The starting design is a 99-residue helical minibinder set against 7-carboxy-7-deazaguanine synthase (QueE) from Hyperthermus butylicus.

Target: MSRSARRKTSALNTVLRVVEVFASIQGEGPFTGTYSVFVRLAGCNLRCPFCDTRYAWSLEAGKPLGVEELVEEIARYEPSLVVITGGEPLLQRHPLNSLVEGLESLGLRVQLETNGILPAPARDEQLWRVYHVVSPKDVPVRVPGAKLHPSWVDYARATGRAWFKFLVANEQHVREVAEYVAKLGIPRSRVYIMPLTPEKLDMKELLELHSRIASLAVKWRLNFSPRLHLLVQLP

Starting design: SDFLRLAKIYQRAAERALRKGDYEKAVYYLYLVAELALEKGDLELAIEYLEKAAEIAQRANLRELEARVYELLARVYEALGDKEKAEEYRRKAEEIREG

All structures and effects on binding are a prediction model's estimates, not measurements.

On the binder's first helix, Leu6, Ile9, Tyr10 and Ala13 cover a patch including target Pro198, Leu201 and Leu209, while Arg5 and Arg12 form salt bridges with target Glu208 and Glu205. On the second helix, Tyr28 and Leu32 lie against target Pro49, Phe50, Ala169 and Leu196, and Asp22 and Glu24, around its start, pair with target Arg54. The fourth helix reaches the target loop containing Val141, Arg142 and Pro144.

Each candidate adds binder mutations to the parent, the best design so far.

Problem: Does Asp2Glu with Tyr31Phe enhance binding?

Solution: No, predicted binding is about the same, and the parent stays. The longer Glu2 rests against target Arg212, which Asp2 only grazes. Neither ring at position 31 holds a target contact, and binder Glu24 loses its salt bridge to target Arg54.

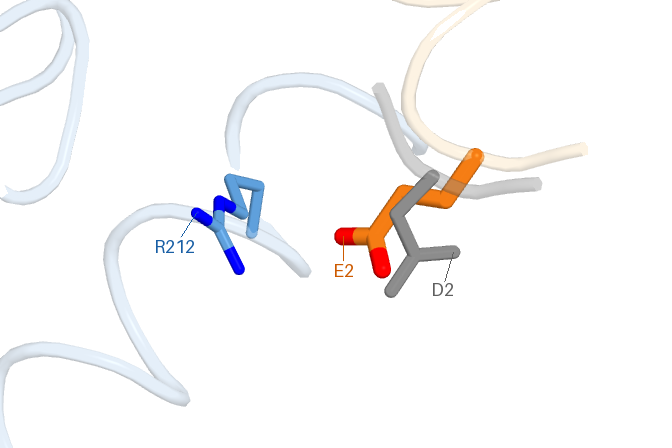
Asp2Glu beside target Arg212, with the old side chain gray, the new one orange and the target blue. Here and below, any dashes link polar atoms that lie close in one sampled model; the text follows the consensus of the predictions, so the two can differ.

Problem: How would Asp2Glu with Lys20Glu change the interaction?

Solution: It likely wouldn't, by prediction, so neither is kept. Glu2 forms a salt bridge with target Arg212, and Glu20 turns a like-charge encounter with target Lys200 into another. Water may compete for these charges enough to cancel the benefit.

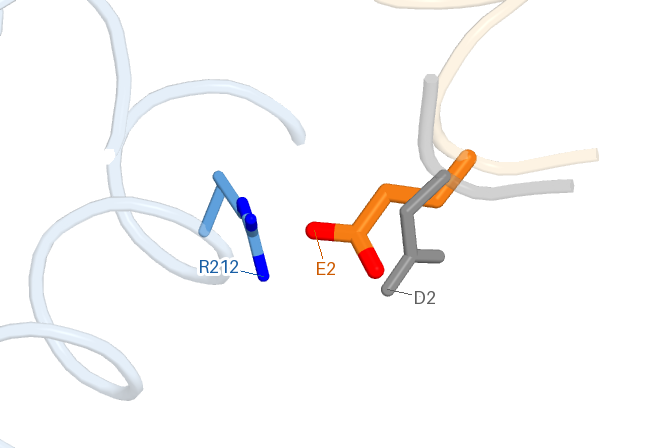
Asp2Glu with target Arg212.

Problem: Evaluate Asp2Glu with Leu32Met: better binder, worse binder, or equivalent?

Solution: Slightly worse in the model, and the parent stands. Glu2 again pairs with target Arg212, but Met32 leaves leucine's partners, target Ala169 and Leu196, for target His173. Branched leucine may fit that nonpolar patch better, though contacts with target Cys51 and Arg54 also disappear.

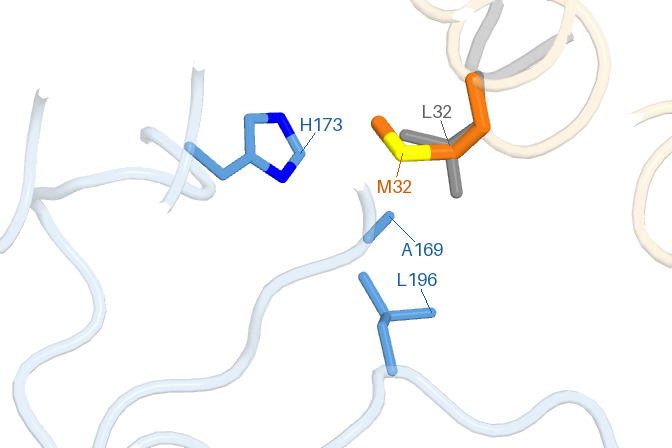
Leu32Met among target Ala169, His173 and Leu196.

Problem: Does binding survive Asp2Glu with Glu64Tyr intact?

Solution: Yes, and it is predicted to improve, making this the parent. Glu2 bridges to target Arg212, and Tyr64 lies against target Pro144, as Glu64 does. An aromatic face suits a proline ring, which may explain the gain, but neither mutation is tested alone.

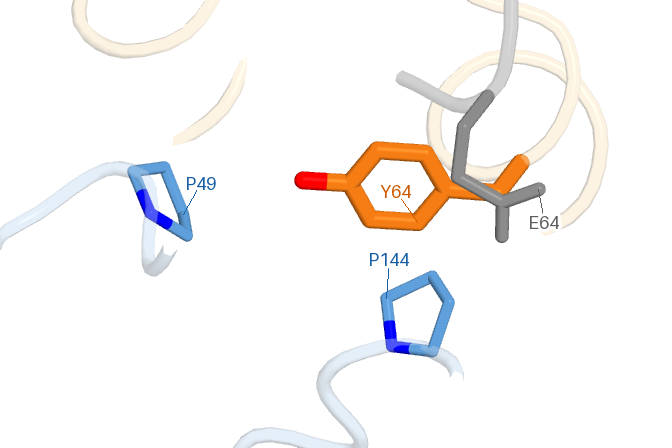
Glu64Tyr near target Pro49 and Pro144.

Problem: Does Glu35Asp with Tyr64Glu enhance binding?

Solution: No, it reduces predicted binding and is dropped. Asp35 retains hydrogen bonds to target Asn170 and His173, but the shorter side chain stops packing against the histidine. Position 64 still touches target Pro144, now without a ring. Either change could be responsible.

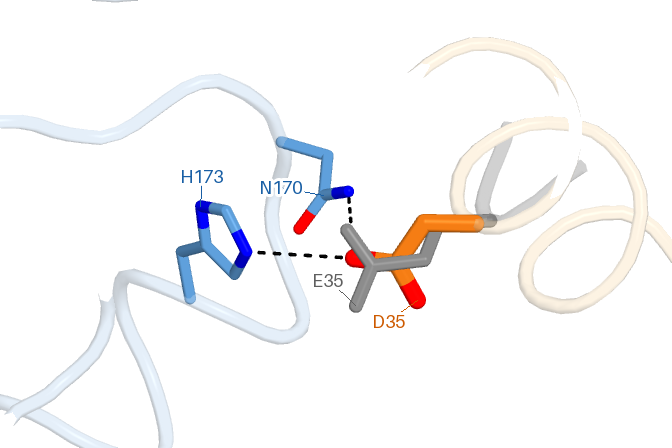
Glu35Asp with target Asn170 and His173.

Problem: How would Glu24Asp with Tyr64Glu change the interaction?

Solution: It is predicted to strengthen it slightly, so the parent now differs from the start by Asp2Glu and Glu24Asp. Asp24 keeps the contact with target Pro49 and makes a salt bridge to target Arg54 that the outgoing parent's Glu24 lacks, while binder Asp22 loses its own. Since Tyr64Glu also appears in the preceding, weaker candidate, the shorter acid is the likelier source of the gain.

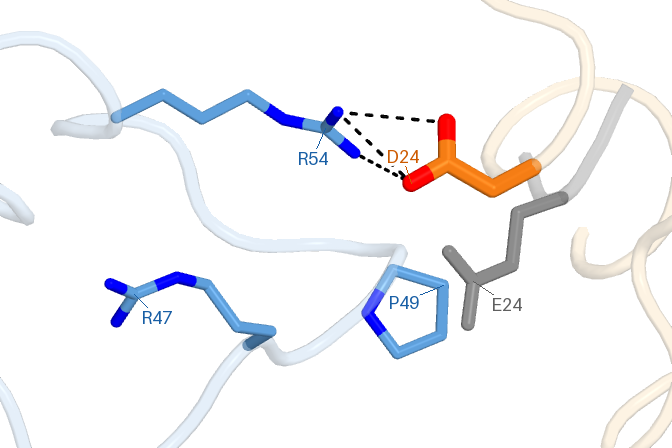
Glu24Asp among target Arg47, Pro49 and Arg54.

Problem: Evaluate Lys8Glu: better binder, worse binder, or equivalent?

Solution: Equivalent, as computed, and the parent stays. Neither side chain steadily engages the target, which probably explains why reversing the charge matters little, despite some shifted contacts elsewhere.

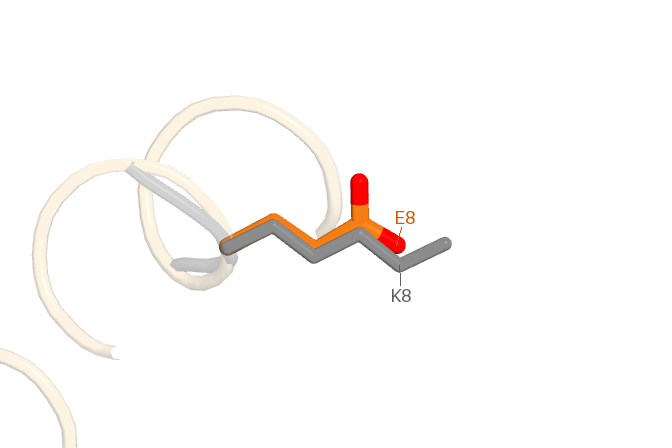
Lys8Glu, with no target residue near enough to draw.

Problem: Does binding survive Phe3Tyr with Asp24Glu intact?

Solution: No, modelled binding weakens, and both are discarded. Position 3 has no lasting target contact either way. Glu24 still touches target Pro49 but gives up the bridge to target Arg54, which binder Asp22 takes over. Binder Glu35 and Leu65 also lose packing. The arrangement built around Asp24 seems preferable.

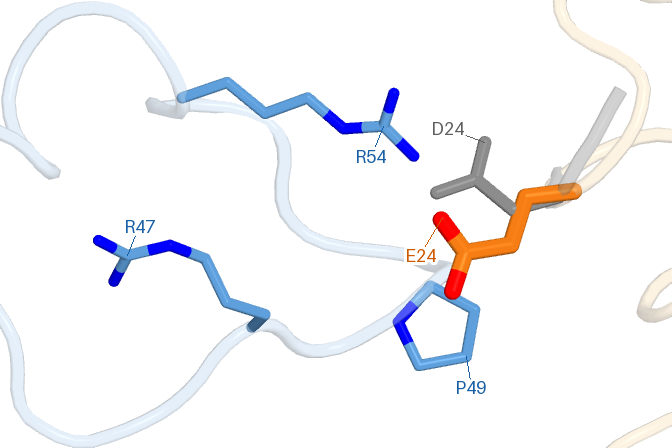
Asp24Glu among target Arg47, Pro49 and Arg54.

Problem: Does the Arg16Gln variant enhance binding?

Solution: No, predicted binding is essentially unaltered, and arginine stays. Arg16 hydrogen-bonds to the backbone of target Glu199 and leans on target Lys200, whereas Gln16 only brushes that glutamate. Those contacts appear dispensable, or are offset by new packing from binder Leu6 and Ile9.

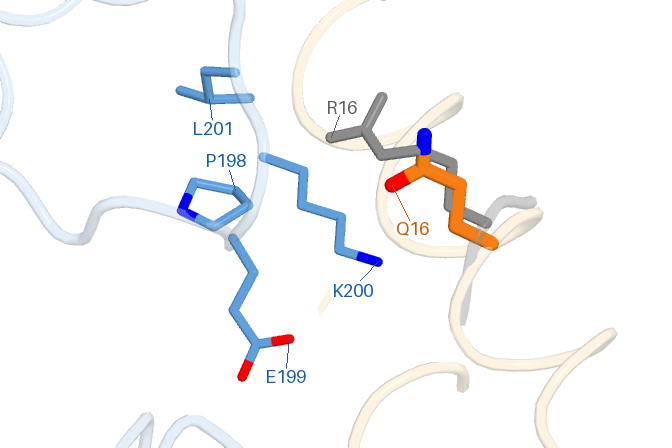
Arg16Gln beside target Pro198, Glu199, Lys200 and Leu201.

Problem: How would Arg16Ala with Asp24Glu change the interaction?

Solution: It would weaken it greatly, the model predicts, so the parent remains. Ala16 has no steady hold on the target, and Glu24 again lacks the bridge to target Arg54. Glutamine is tolerated at 16, so losing arginine's contacts is an insufficient explanation. Cutting back to a methyl group may compound the change at 24.

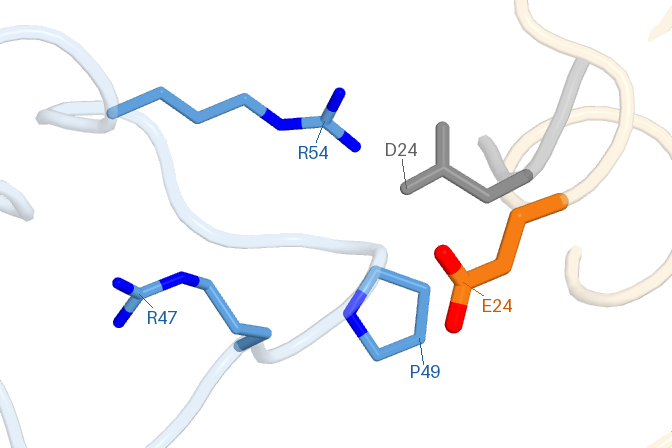
Asp24Glu with target Arg47, Pro49 and Arg54.

Problem: Evaluate Arg5Lys with Asp24Glu: better binder, worse binder, or equivalent?

Solution: A worse binder by prediction, and not kept. Lys5 touches target Glu208 but loses arginine's salt bridge, perhaps through shorter reach. Here Glu24 does retain the bridge to target Arg54, so losing that bridge cannot explain every setback involving Asp24Glu.

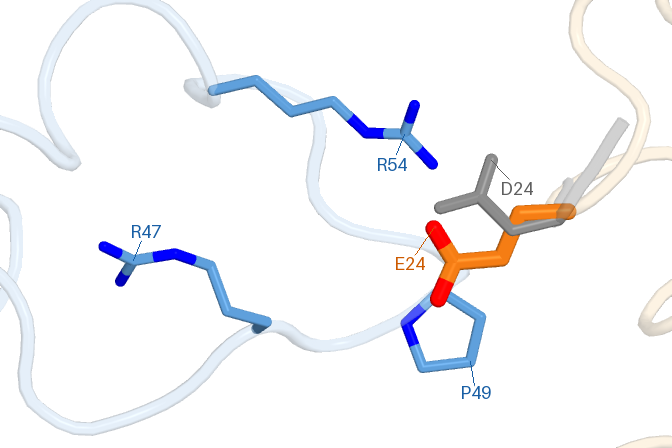
Asp24Glu near target Arg47, Pro49 and Arg54.

Problem: Does binding survive Glu15Lys with Arg68Leu intact?

Solution: Yes, and computed binding improves, so both enter the parent. Position 15 has no steady target partner before or after. Leu68 gives up hydrogen bonds to the backbone of target Val141 and Arg142 but still rests against that arginine, which gains a salt bridge with binder Glu35. Removing a neighbouring positive charge plausibly encourages this pairing, although binder Arg75 now sits close by and Lys15 may contribute indirectly.

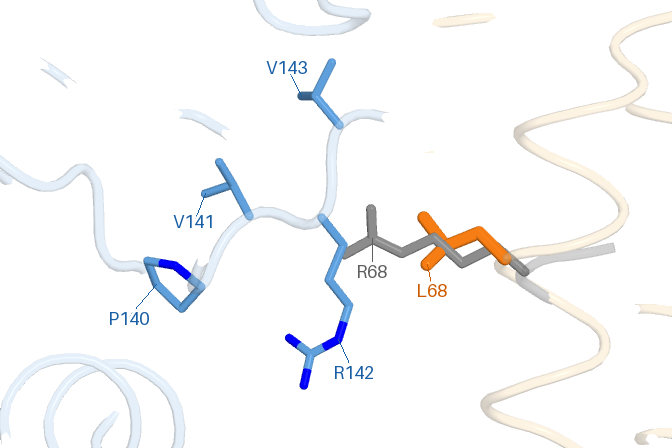
Arg68Leu beside target Pro140, Val141, Arg142 and Val143.

Problem: Does the Lys25Leu variant enhance binding?

Solution: No, it slightly reduces predicted binding, and lysine stays. Lys25 lies against the like-charged target Arg54 but also bridges to target Glu199. Leu25 trades both for contact with target Phe50, which apparently does not quite repay the lost bridge.

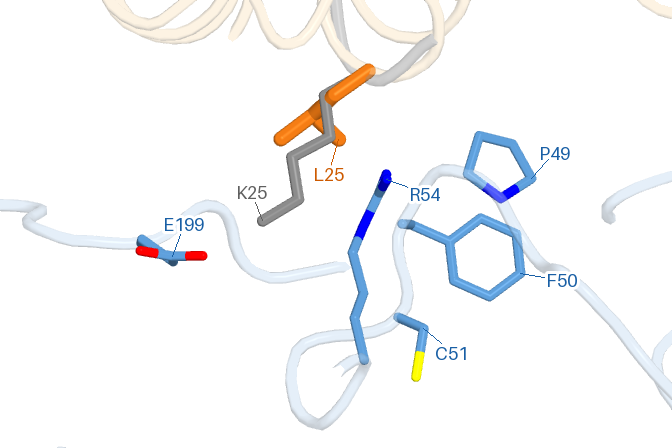
Lys25Leu among target Pro49, Phe50, Cys51, Arg54 and Glu199.

Problem: How would Lys15Glu, Asp24Glu and Leu68Tyr together change the interaction?

Solution: They are expected to weaken it, and none is kept. Glu15 has no steady target contact. Tyr68 stays against target Arg142 and adds a hydrogen bond to its backbone, while Glu24 loses target Arg54 and only skims target Arg47 and Pro49. The loss at 24 may outweigh any gain at 68, but the effects cannot be separated.

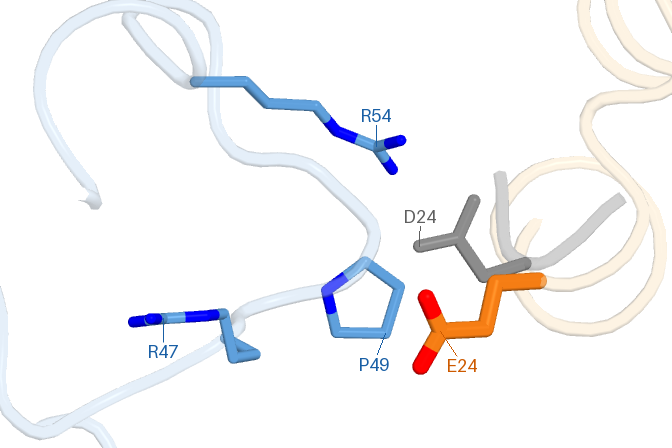
Asp24Glu beside target Arg47, Pro49 and Arg54.

Problem: Evaluate Lys15Glu, Asp24Glu and Leu68Glu together: better binder, worse binder, or equivalent?

Solution: A worse binder in the model, leaving the parent in place. Glu68 touches target Arg142, as leucine does, without forming the salt bridge their charges might suggest. Glu24 keeps target Pro49 but loses target Arg54, and Glu15 remains unengaged. With three mutations at once, the acid at 68 cannot be singled out.

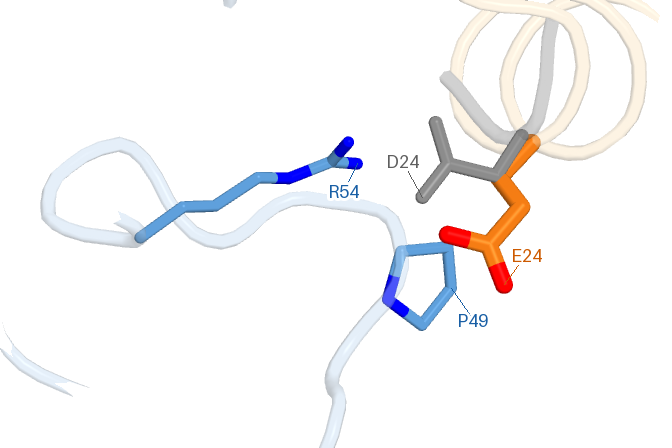
Asp24Glu with target Pro49 and Arg54.

The best design overall carries Asp2Glu, Glu15Lys, Glu24Asp and Arg68Leu. It is predicted to bind far better than the start, with a confidently modelled interface.

Final design: SEFLRLAKIYQRAAKRALRKGDYDKAVYYLYLVAELALEKGDLELAIEYLEKAAEIAQRANLRELEALVYELLARVYEALGDKEKAEEYRRKAEEIREG

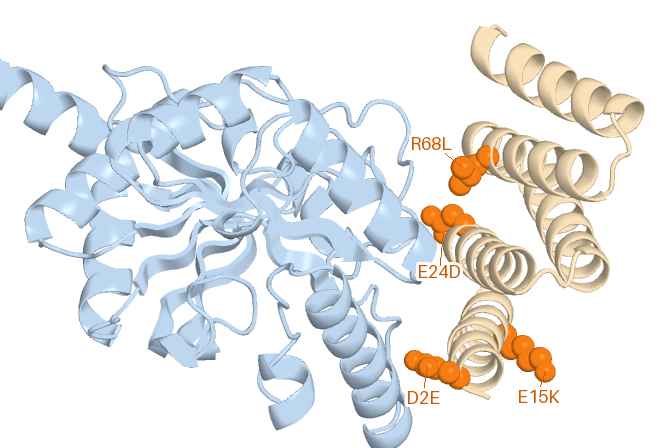
The final complex, with the target pale blue, the binder pale orange and side chains that differ from the start as orange spheres.

The predictions favor a binder that keeps its nonpolar and aromatic core contacts: Leu6, Ile9, Tyr10, Ala13 and Tyr29 around target Pro198, Leu201 and Leu209, Tyr28 on target Pro49 and Phe50, and Leu32 on target Ala169 and Leu196. Of these, only position 32 is varied, so the rest are supported by structure alone.

Around that core, they favor charges of suitable reach: aspartate at 24 for target Arg54, arginine at 5 for target Glu208, lysine at 25 for target Glu199, and glutamate at 35 for target Arg142, Asn170 and His173. Uncharged leucine at 68, introduced with Lys15, appears to suit target Arg142. Most of these preferences are inferred from combined mutations. Position 8 tolerates glutamate and 16 glutamine, and extra salt bridges from positions 2 and 20 bring no evident gain. The predictions argue against lengthening Asp24, especially alongside alanine at 16, and more tentatively against Lys5, Leu25, Met32 and Asp35 in the binder.